# Shaping a nanobody interface with CPPED1

The target is human serine/threonine-protein phosphatase CPPED1.

Target sequence: MSAAEAGGVFHRARGRTLAAFPAEKESEWKGPFYFILGADPQFGLIKAWSTGDCDNGGDEWEQEIRLTEQAVQAINKLNPKPKFFVLCGDLIHAMPGKPWRTEQTEDLKRVLRAVDRAIPLVLVSGNHDIGNTPTAETVEEFCRTWGDDYFSFWVGGVLFLVLNSQFYENPSKCPSLKQAQDQWLDEQLSIARQRHCQHAIVFQHIPLFLESIDEDDDYYFNLSKSTRKKLADKFIHAGVKVVFSGHYHRNAGGTYQNLDMVVSSAIGCQLGRDPHGLRVVVVTAEKIVHRYYSLDELSEKGIEDDLMDLIKKK

Starting nanobody, numbered sequentially along the chain: QVQLQESGGGLVQPGGSLRLSCAASGFEFDDHWMSWVRQAPGEGREWVSSISQKGETKYYADSVKGRFTIARDNVKNTLYLLMDSLKSDDTAVYYCARLYYKGLNFDSWGQGTQVTVSS

Computed backbone of the complex, before any changes:
């Protein structure tokens, strides 16, 4: 039974791994390569936001469908194809128990089914997908619907870690699940050090920070100062070079020592002036280079020549 | 300091038209969704219409669809509400409001402009 038949189109991560990238085939450097990062399609938010009623499920998401379809079509046109497409959380708007959640989920599945079958999907859990205060039940629902909430995979000698960052925000109703992720994460970071991987990269929905490791706690858009410093120090010690996040619906980020925090703006609702867009991330032997594109730019012009040159460089 | 100042209200007969304006200052106007909210005598505030940062997306309450048009001028930092086919039920104080990412709700309001639709 193939992974697609067992997990459906979007249930790709199982057993804390991603079958699209078997480790035995991806353990050695095979770059350069690139991937596409999107965030916060969040079906239901635009209308809810427009009425000042973001705590409900959101009863309309036609705009998010069109924007996400545009994103998928832009990705499908890219040549050479990206290695994968990662959605960095808040797949839908309606939190567990809110109305419209099932309908938003089915529509997003339908839209994502149009992604070129040669381009694996990587799905990251966000606070709207799993709840602001996750429970064993909300985590299980996410995993049934989309696949594992945390897992790792290799592409061309690069270790990718996908984290459920809601466990770092509020684990109060699932402390044993947070503990399991912590133990698993320590094991993965140990592997990253032992294997001398080319790079290690983290995806998580909630940014460590928006501009600076020392910034004030926001209590929603960043992790608390003690938590983010602990995580950042673990990542740096293991050689993680960059963390990619969404959640803020605005481009943001900064550097702490040799760790970059990259916050990518939304496919869906924009809370600032950024265009709806996607981030192109190019991985070379030496560095990770990324750039945010509007959906229109990417569709009409593709990837700019300087990034394409890096992708094709030997 | 966020400042929102509405103008253009007045007395109008049923079927008439008005244009409301809201002058905005003290923030990056084109960075925010903007809204009109109204309050009829003795009632709570009722959302009327919202417009995205660049004006590409517009939403209207069912009670005003087809009669009202929201618009913005990001050079002049001004929000508009074009009101046609006015009804007595449209009588209210109309407020300009900013949607803000912290709190994910309206965070700033003008002082309002009175619209009275009366024969």
């Amino acid at each position: 039974m193939s992974a697609a038949e067992a997990g459906g189109v979007f249930h790709r991560a199982r057993g804390r791994t991603l079958a699209a990238f078997p480790a035995e085939k991806e353990s050695e450097w095979k770059g350069p390569f690139y991937f596409i990062l999107g965030a916060d399609p969040q079906f239901g938010l635009i209308k809810a936001w427009s009425t000042g009623d973001c705590d409900n499920g959101g009863d309309e998401w036609e705009q998010e469908i069109r924007l996400t379809e545009q994103a998928v079509q832009a990705i499908n046109k890219l040549n050479p194809k990206p290695k994968f497409f990662v959605l960095c959380g808040d797949l839908i708007h309606a939190m567990p128990g809110k109305p419209w959640r099932t309908e938003q989920t089915e529509d997003l599945k339908r839209v994502l089914r149009a992604v070129d079958r040669a381009i694996p999907l990587v799905l990251v859990s966000g606070n709207h997908d799993i709840g602001n205060t996750p429970t064993a039940e909300t985590v299980e629902e996410f995993c049934r619907t989309w696949g594992d909430d945390y897992f790792s995979f290799w592409v061309g000698g690069v270790l990718f870690l996908v984290l459920n960052s809601q466990f770092y925000e509020n684990p109060s109703k699932c402390p044993s699940l947070k503990q399991a992720q912590d133990q698993w994460l320590d094991e993965q970071l140990s592997i990253a050090r032992q294997r001398h991987c080319q790079h290690a990269i983290v995806f998580q929905h909630i940014p460590l920070f928006l501009e600076s490791i020392d910034e004030d706690d926001d209590y929603y858009f960043n992790l608390s100062k003690s938590t983010r410093k602990k995580l950042a120090d673990k990542f740096i010690h293991a050689g993680v070079k960059v963390v990619f996040s969404g959640h803020y619906h605005r481009n943001a980020g900064g550097t702490y020592q040799n760790l970059d925090m990259v916050v990518s703006s939304a496919i869906g609702c924009q809370l600032g002036r950024d265009p709806h867009g996607l981030r192109v991330v190019v991985v070379t032997a030496e560095k990770i280079v990324h750039r945010y594109y509007s959906l229109d730019e990417l569709s009409e012009k593709g990837i700019e020549d300087d990034l394409m040159d890096l992708i094709k460089k030997k | 300091q966020v400042q929102l100042q509405e103008s253009g209200g007045g007395l109008v007969q049923p079927g008439g038209s008005l244009r409301l304006s809201c002058a905005a200052s003290g923030f990056e106007f084109d960075d925010h969704w903007m809204s009109w909210v109204r309050q009829a005598p003795g009632e709570g505030r009722e959302w009327v219409s919202s417009i995205s940062q660049k004006g590409e997306t517009k939403y209207y309450a069912d009670s005003v669809k087809g009669r009202f048009t929201i618009a913005r001028d990001n050079v002049k930092n001004t929000l508009y509400l074009l009101m046609d086919s006015l009804k007595s039920d449209d009588t209210a104080v109309y407020y300009c409001a900013r949607l803000y990412y912290k709190g994910l709700n309206f965070d700033s309001w003008g002082q309002g402009t009175q619209v009275t639709v009366s024969s």

Every structure and binding outcome described here comes from computation, and none from experiment.

## CDR3 by target Gly52 and CDR1 by target Arg273

Q: The starting nanobody is the first template. What does N105V do in CDR3, where Asn105 only brushes target Trp49 and Gly52?

A: Predicted affinity falls sharply, and the template stays. The variant has no reliable modelled pose, so its contacts are unknown. Valine's side chain cannot hydrogen bond, which may matter beside the target's backbone.

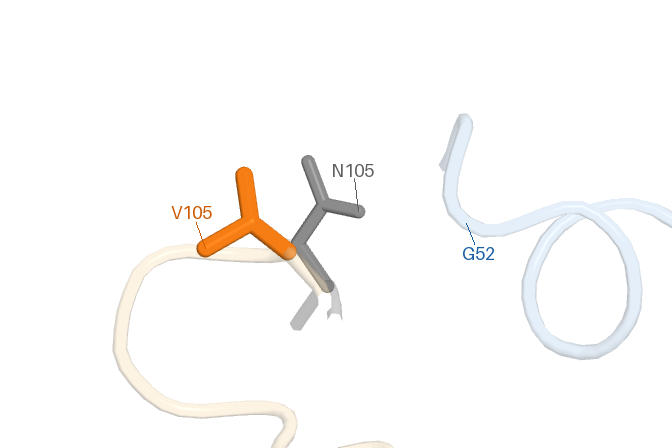
N105V beside target Gly52, with the old side chain in gray, the new one in orange and the target in blue. The close-ups each come from a single predicted structure, whose polar contacts are dashed; the discussion ignores those that don't recur across predictions.

Q: Binder Asp30, in CDR1, forms a salt bridge with target Arg273. How does D30S fare?

A: It is predicted to be very damaging and is dropped. The binder cannot be placed with confidence. Serine is polar but neutral, so the likely cost is the lost attraction to the positive arginine.

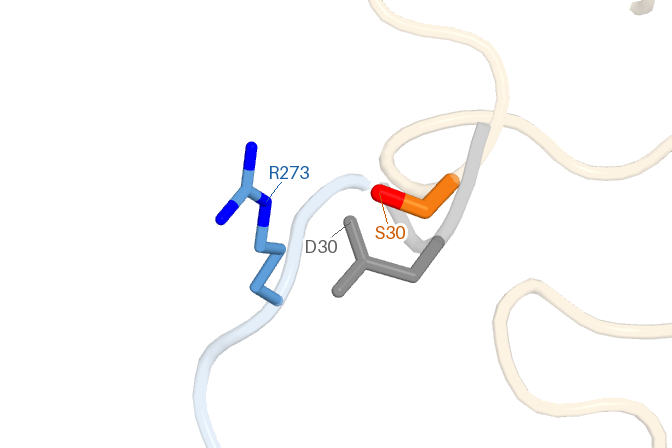
D30S shown with target Arg273.

Q: What if the same salt-bridging aspartate becomes glycine, D30G?

A: This variant is predicted to bind far more weakly, with no dependable pose, so Asp30 stays. Glycine may loosen the loop, but the simplest reading of both changes is that the negative charge matters.

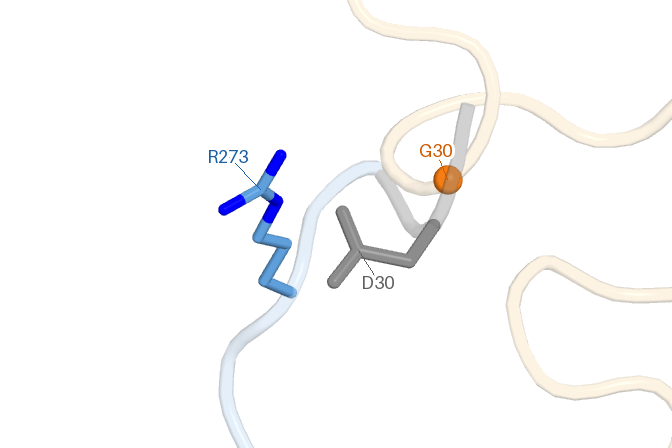
D30G shown with target Arg273.

Q: What does N105T make of binder Asn105's slight contact with target Trp49 and Gly52?

A: Predicted affinity rises, and this design becomes the template. Thr105 hydrogen bonds to the backbone of target Gly52. Threonine has nearly valine's shape, with a hydroxyl in place of a methyl, so the gain probably comes from a polar group that sits better than asparagine's amide.

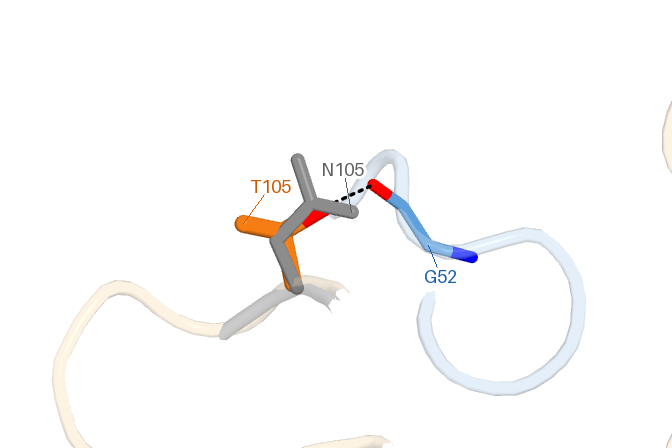
N105T next to target Gly52.

## CDR3 around target Trp49 and Asp218

Q: Binder Leu99 rests against target Trp49 and Ser50, while binder Lys102 grazes target Asp218. What happens when L99Q and K102N come together?

A: The pair is predicted to be strongly damaging, and neither change is kept. No trustworthy pose emerges. A polar amide may suit the tryptophan ring poorly, and losing a positive charge near aspartate may also cost something, but this step cannot separate the two.

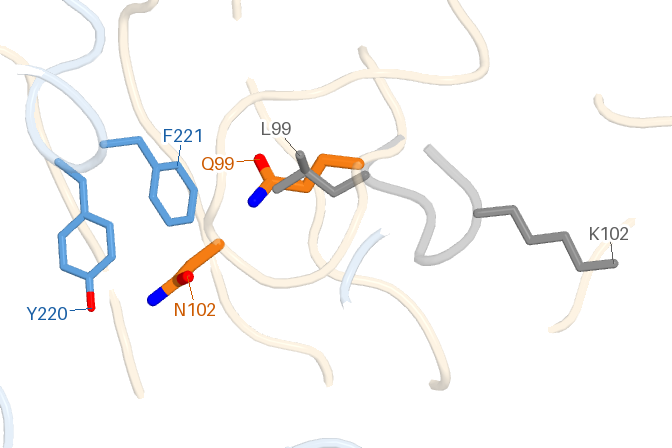
L99Q and K102N with target Tyr220 and Phe221, the old binder overlaid on the new pose.

Q: Binder Leu104 lies against target Trp49, Cys54 and Tyr220. How does L104F fare alongside L99V, which shortens the side chain touching target Trp49 and Ser50?

A: Predicted affinity falls steeply, so both leucines remain. The modelled pose is too uncertain to read. Valine might leave a gap, or phenylalanine might fit awkwardly, and neither can be blamed alone.

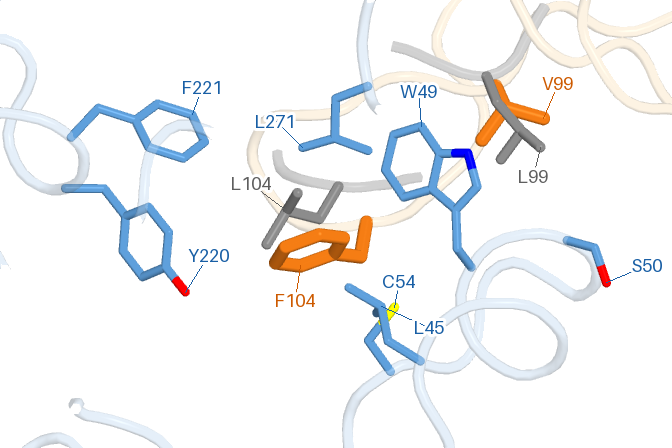
L99V and L104F among target residues including Trp49, Ser50, Cys54 and Tyr220.

Q: What comes of pairing K102R, at the lysine grazing target Asp218, with L104W, at the leucine touching target Trp49, Cys54 and Tyr220?

A: The design is predicted to bind more tightly, and both changes enter the template. Arg102 forms a salt bridge with target Asp218. Trp104 keeps the leucine's partners and adds target Leu45, Phe221 and Leu271. Elsewhere, binder Thr105 settles against target Gly52, while binder Thr57 loses a hydrogen bond to target Gln63. Arginine's reach and tryptophan's broad ring both plausibly help, though their shares are unresolved here.

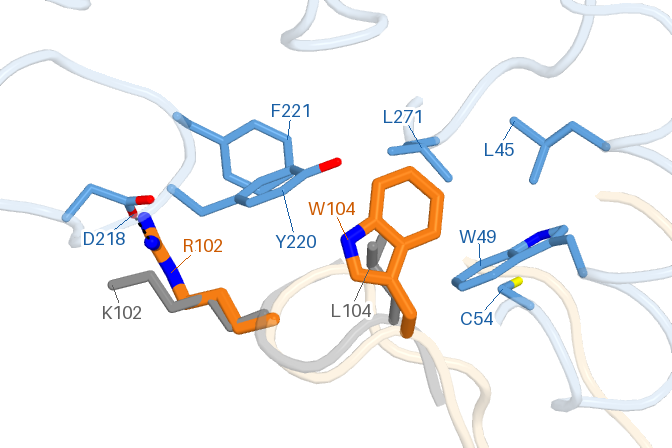
K102R and L104W with target Leu45, Trp49, Cys54, Asp218, Tyr220, Phe221 and Leu271.

## CDR3 along target Thr51 and Gly52

Q: Binder Phe106 covers target Thr51 and Gly52. What is the effect of F106N?

A: The variant is predicted to bind much more weakly and is set aside. Asn106 finds no lasting partner. Some contacts appear elsewhere, but others vanish, including the salt bridge from binder Asp31 to target Arg250. The phenyl ring probably helps seat the binder in a way a small amide cannot.

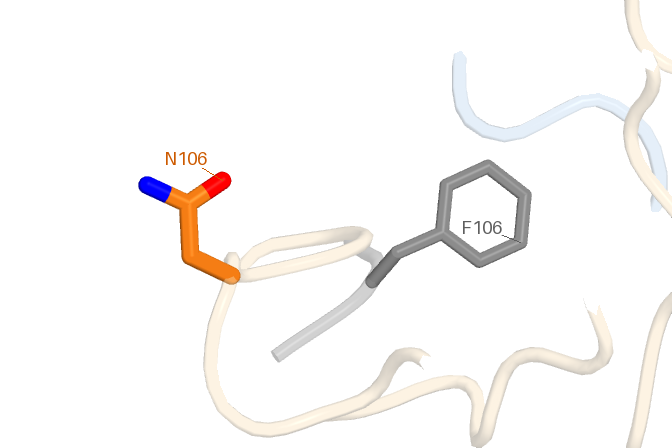
F106N, with the old binder overlaid on the new pose and no target residue near enough to draw.

Q: Binder Thr105 now both touches target Gly52 and hydrogen bonds to its backbone. Where does T105P lead?

A: Predicted affinity falls a long way, and Thr105 is retained. No convincing pose is found. Proline has neither a hydroxyl nor a backbone NH, so it probably forfeits the hydrogen bond, and its ring may distort the loop.

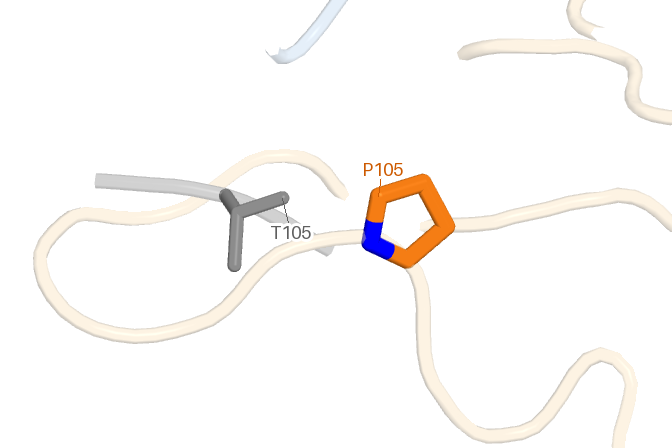
T105P, with the old binder superimposed on the new pose and no target residue within drawing range.

## CDR2 by target Gln63 and CDR3 by target Tyr248

Q: In CDR2, binder Thr57 makes only glancing contact with target Gln63. What does T57S do?

A: It is predicted to be tolerated, with essentially no difference, and the template keeps threonine. Ser57 hydrogen bonds to target Gln63. Binder Trp33 gains a hydrogen bond to the backbone of target Gln270, and binder Trp47 leans on target Ser50. These added contacts do not explain the flat outcome.

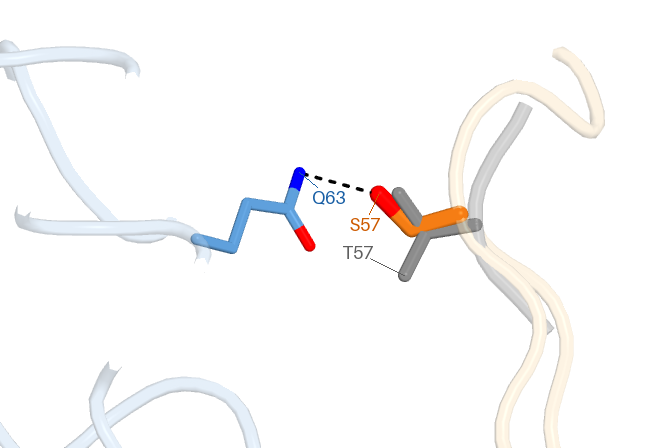
T57S beside target Gln63.

Q: Binder Tyr101, in CDR3, nestles against target Phe221, Tyr248, Arg250 and Leu271. How does the design respond to Y101T?

A: The change is predicted to be severely damaging and is discarded. The pose becomes unreliable. Threonine is probably too short to span the largely aromatic and hydrophobic surface that the tyrosine ring covers.

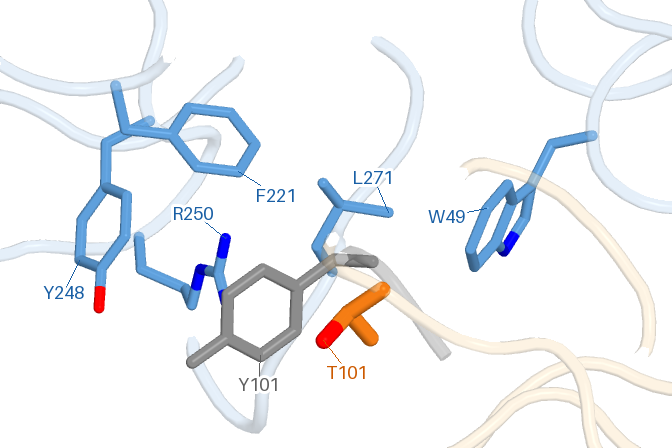
Y101T with target Trp49, Phe221, Tyr248, Arg250 and Leu271.

Q: What about T57Y, at the threonine that just reaches target Gln63?

A: This step is predicted to be advantageous, and Tyr57 joins the template. It presses against target Gln63 and His276 and hydrogen bonds to the histidine. Binder Trp47 also leans on target Ser50, but it does so with serine at 57 too, so tyrosine's longer reach is the likelier explanation.

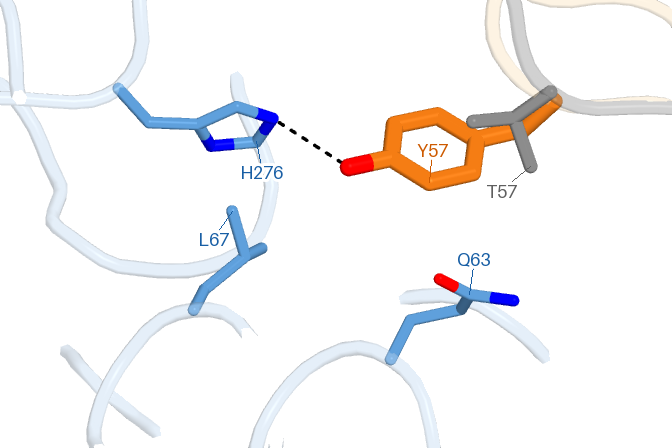
T57Y with target Gln63, Leu67 and His276.

## The hydrophobic patch at target Trp49

Q: Binder Leu99 still sits on target Trp49 and Ser50. What follows from exchanging it for its isomer, L99I?

A: Predicted affinity falls, and leucine stays. Ile99 touches the same residues, but binder Tyr101 trades target Leu271 for Trp49, and binder Asp31 and Trp47 lose their packing against target Arg273 and Ser50, respectively. Branching nearer the backbone may shift the fit, which would also be consistent with the step containing L99V.

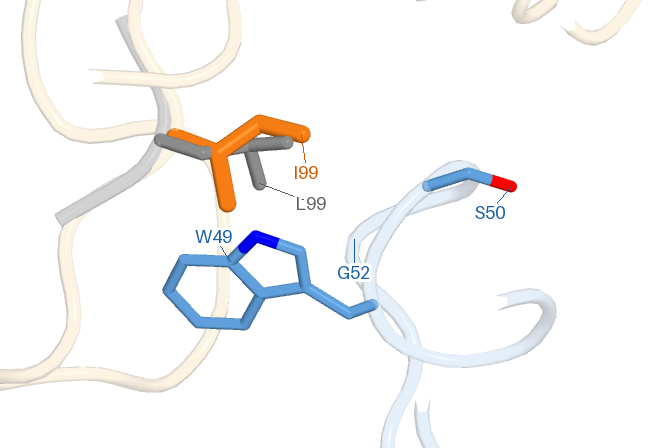
L99I with target Trp49, Ser50 and Gly52.

Q: Binder Trp104 spans target Leu45, Trp49, Cys54, Tyr220, Phe221 and Leu271. What does W104I bring?

A: This design is predicted to bind far more weakly, so tryptophan is kept. Ile104 merely skims target Gly52. Despite new backbone hydrogen bonds elsewhere, binder Asp31 loses its salt bridge to target Arg250, and binder Lys54 comes close to the similarly charged target Arg273. Hydrophobicity alone seems insufficient without the bulk to fill this patch.

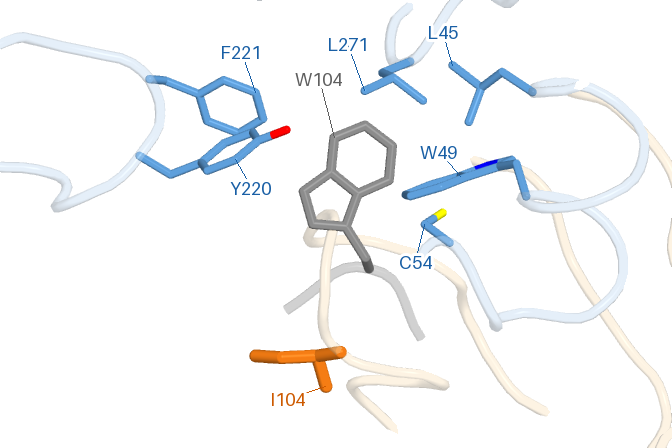
W104I with target Leu45, Trp49, Cys54, Tyr220, Phe221 and Leu271.

## The whole interface

The best design in the series carries T57Y, K102R, L104W and N105T. It is predicted to bind far more tightly than the start, and its interface is modelled with confidence.

Final sequence: QVQLQESGGGLVQPGGSLRLSCAASGFEFDDHWMSWVRQAPGEGREWVSSISQKGEYKYYADSVKGRFTIARDNVKNTLYLLMDSLKSDDTAVYYCARLYYRGWTFDSWGQGTQVTVSS

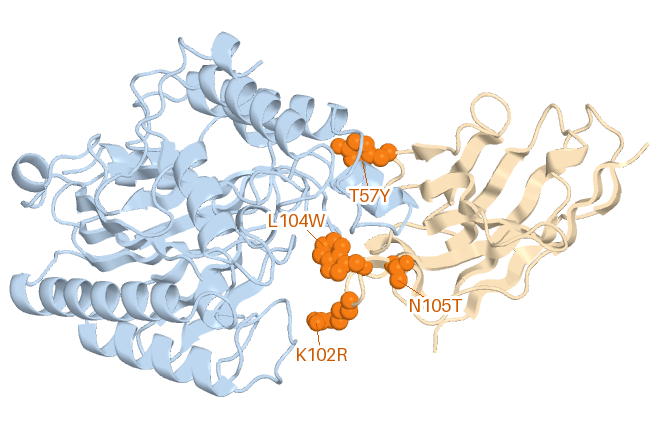
The final complex, with the target in pale blue, the binder in pale orange and the side chains that differ from the start as orange spheres.

The predictions favor a binder that covers the target's hydrophobic surface with large rings: Trp104 on the patch around target Trp49 and Phe221, Tyr101 by target Tyr248, and Phe106 over target Thr51 and Gly52. Leucine is preferred at binder position 99. Binder Trp33, Trp47, Ser50 and Tyr59 also grip the target helix from Ile46 to Thr51, though no step varies them.

Around this core, they favor a negative charge at binder position 30 facing target Arg273, alongside the untested salt bridges of binder Glu28 and Asp31. They also favor threonine at 105 for the backbone of target Gly52, and tyrosine at 57 to reach target His276. Binder Arg102 complements target Asp218, although its contribution is never isolated.

They disfavor neutralizing binder Asp30, replacing the rings at 101, 104 or 106 with smaller side chains, branching near the backbone at 99, and putting valine or proline at 105.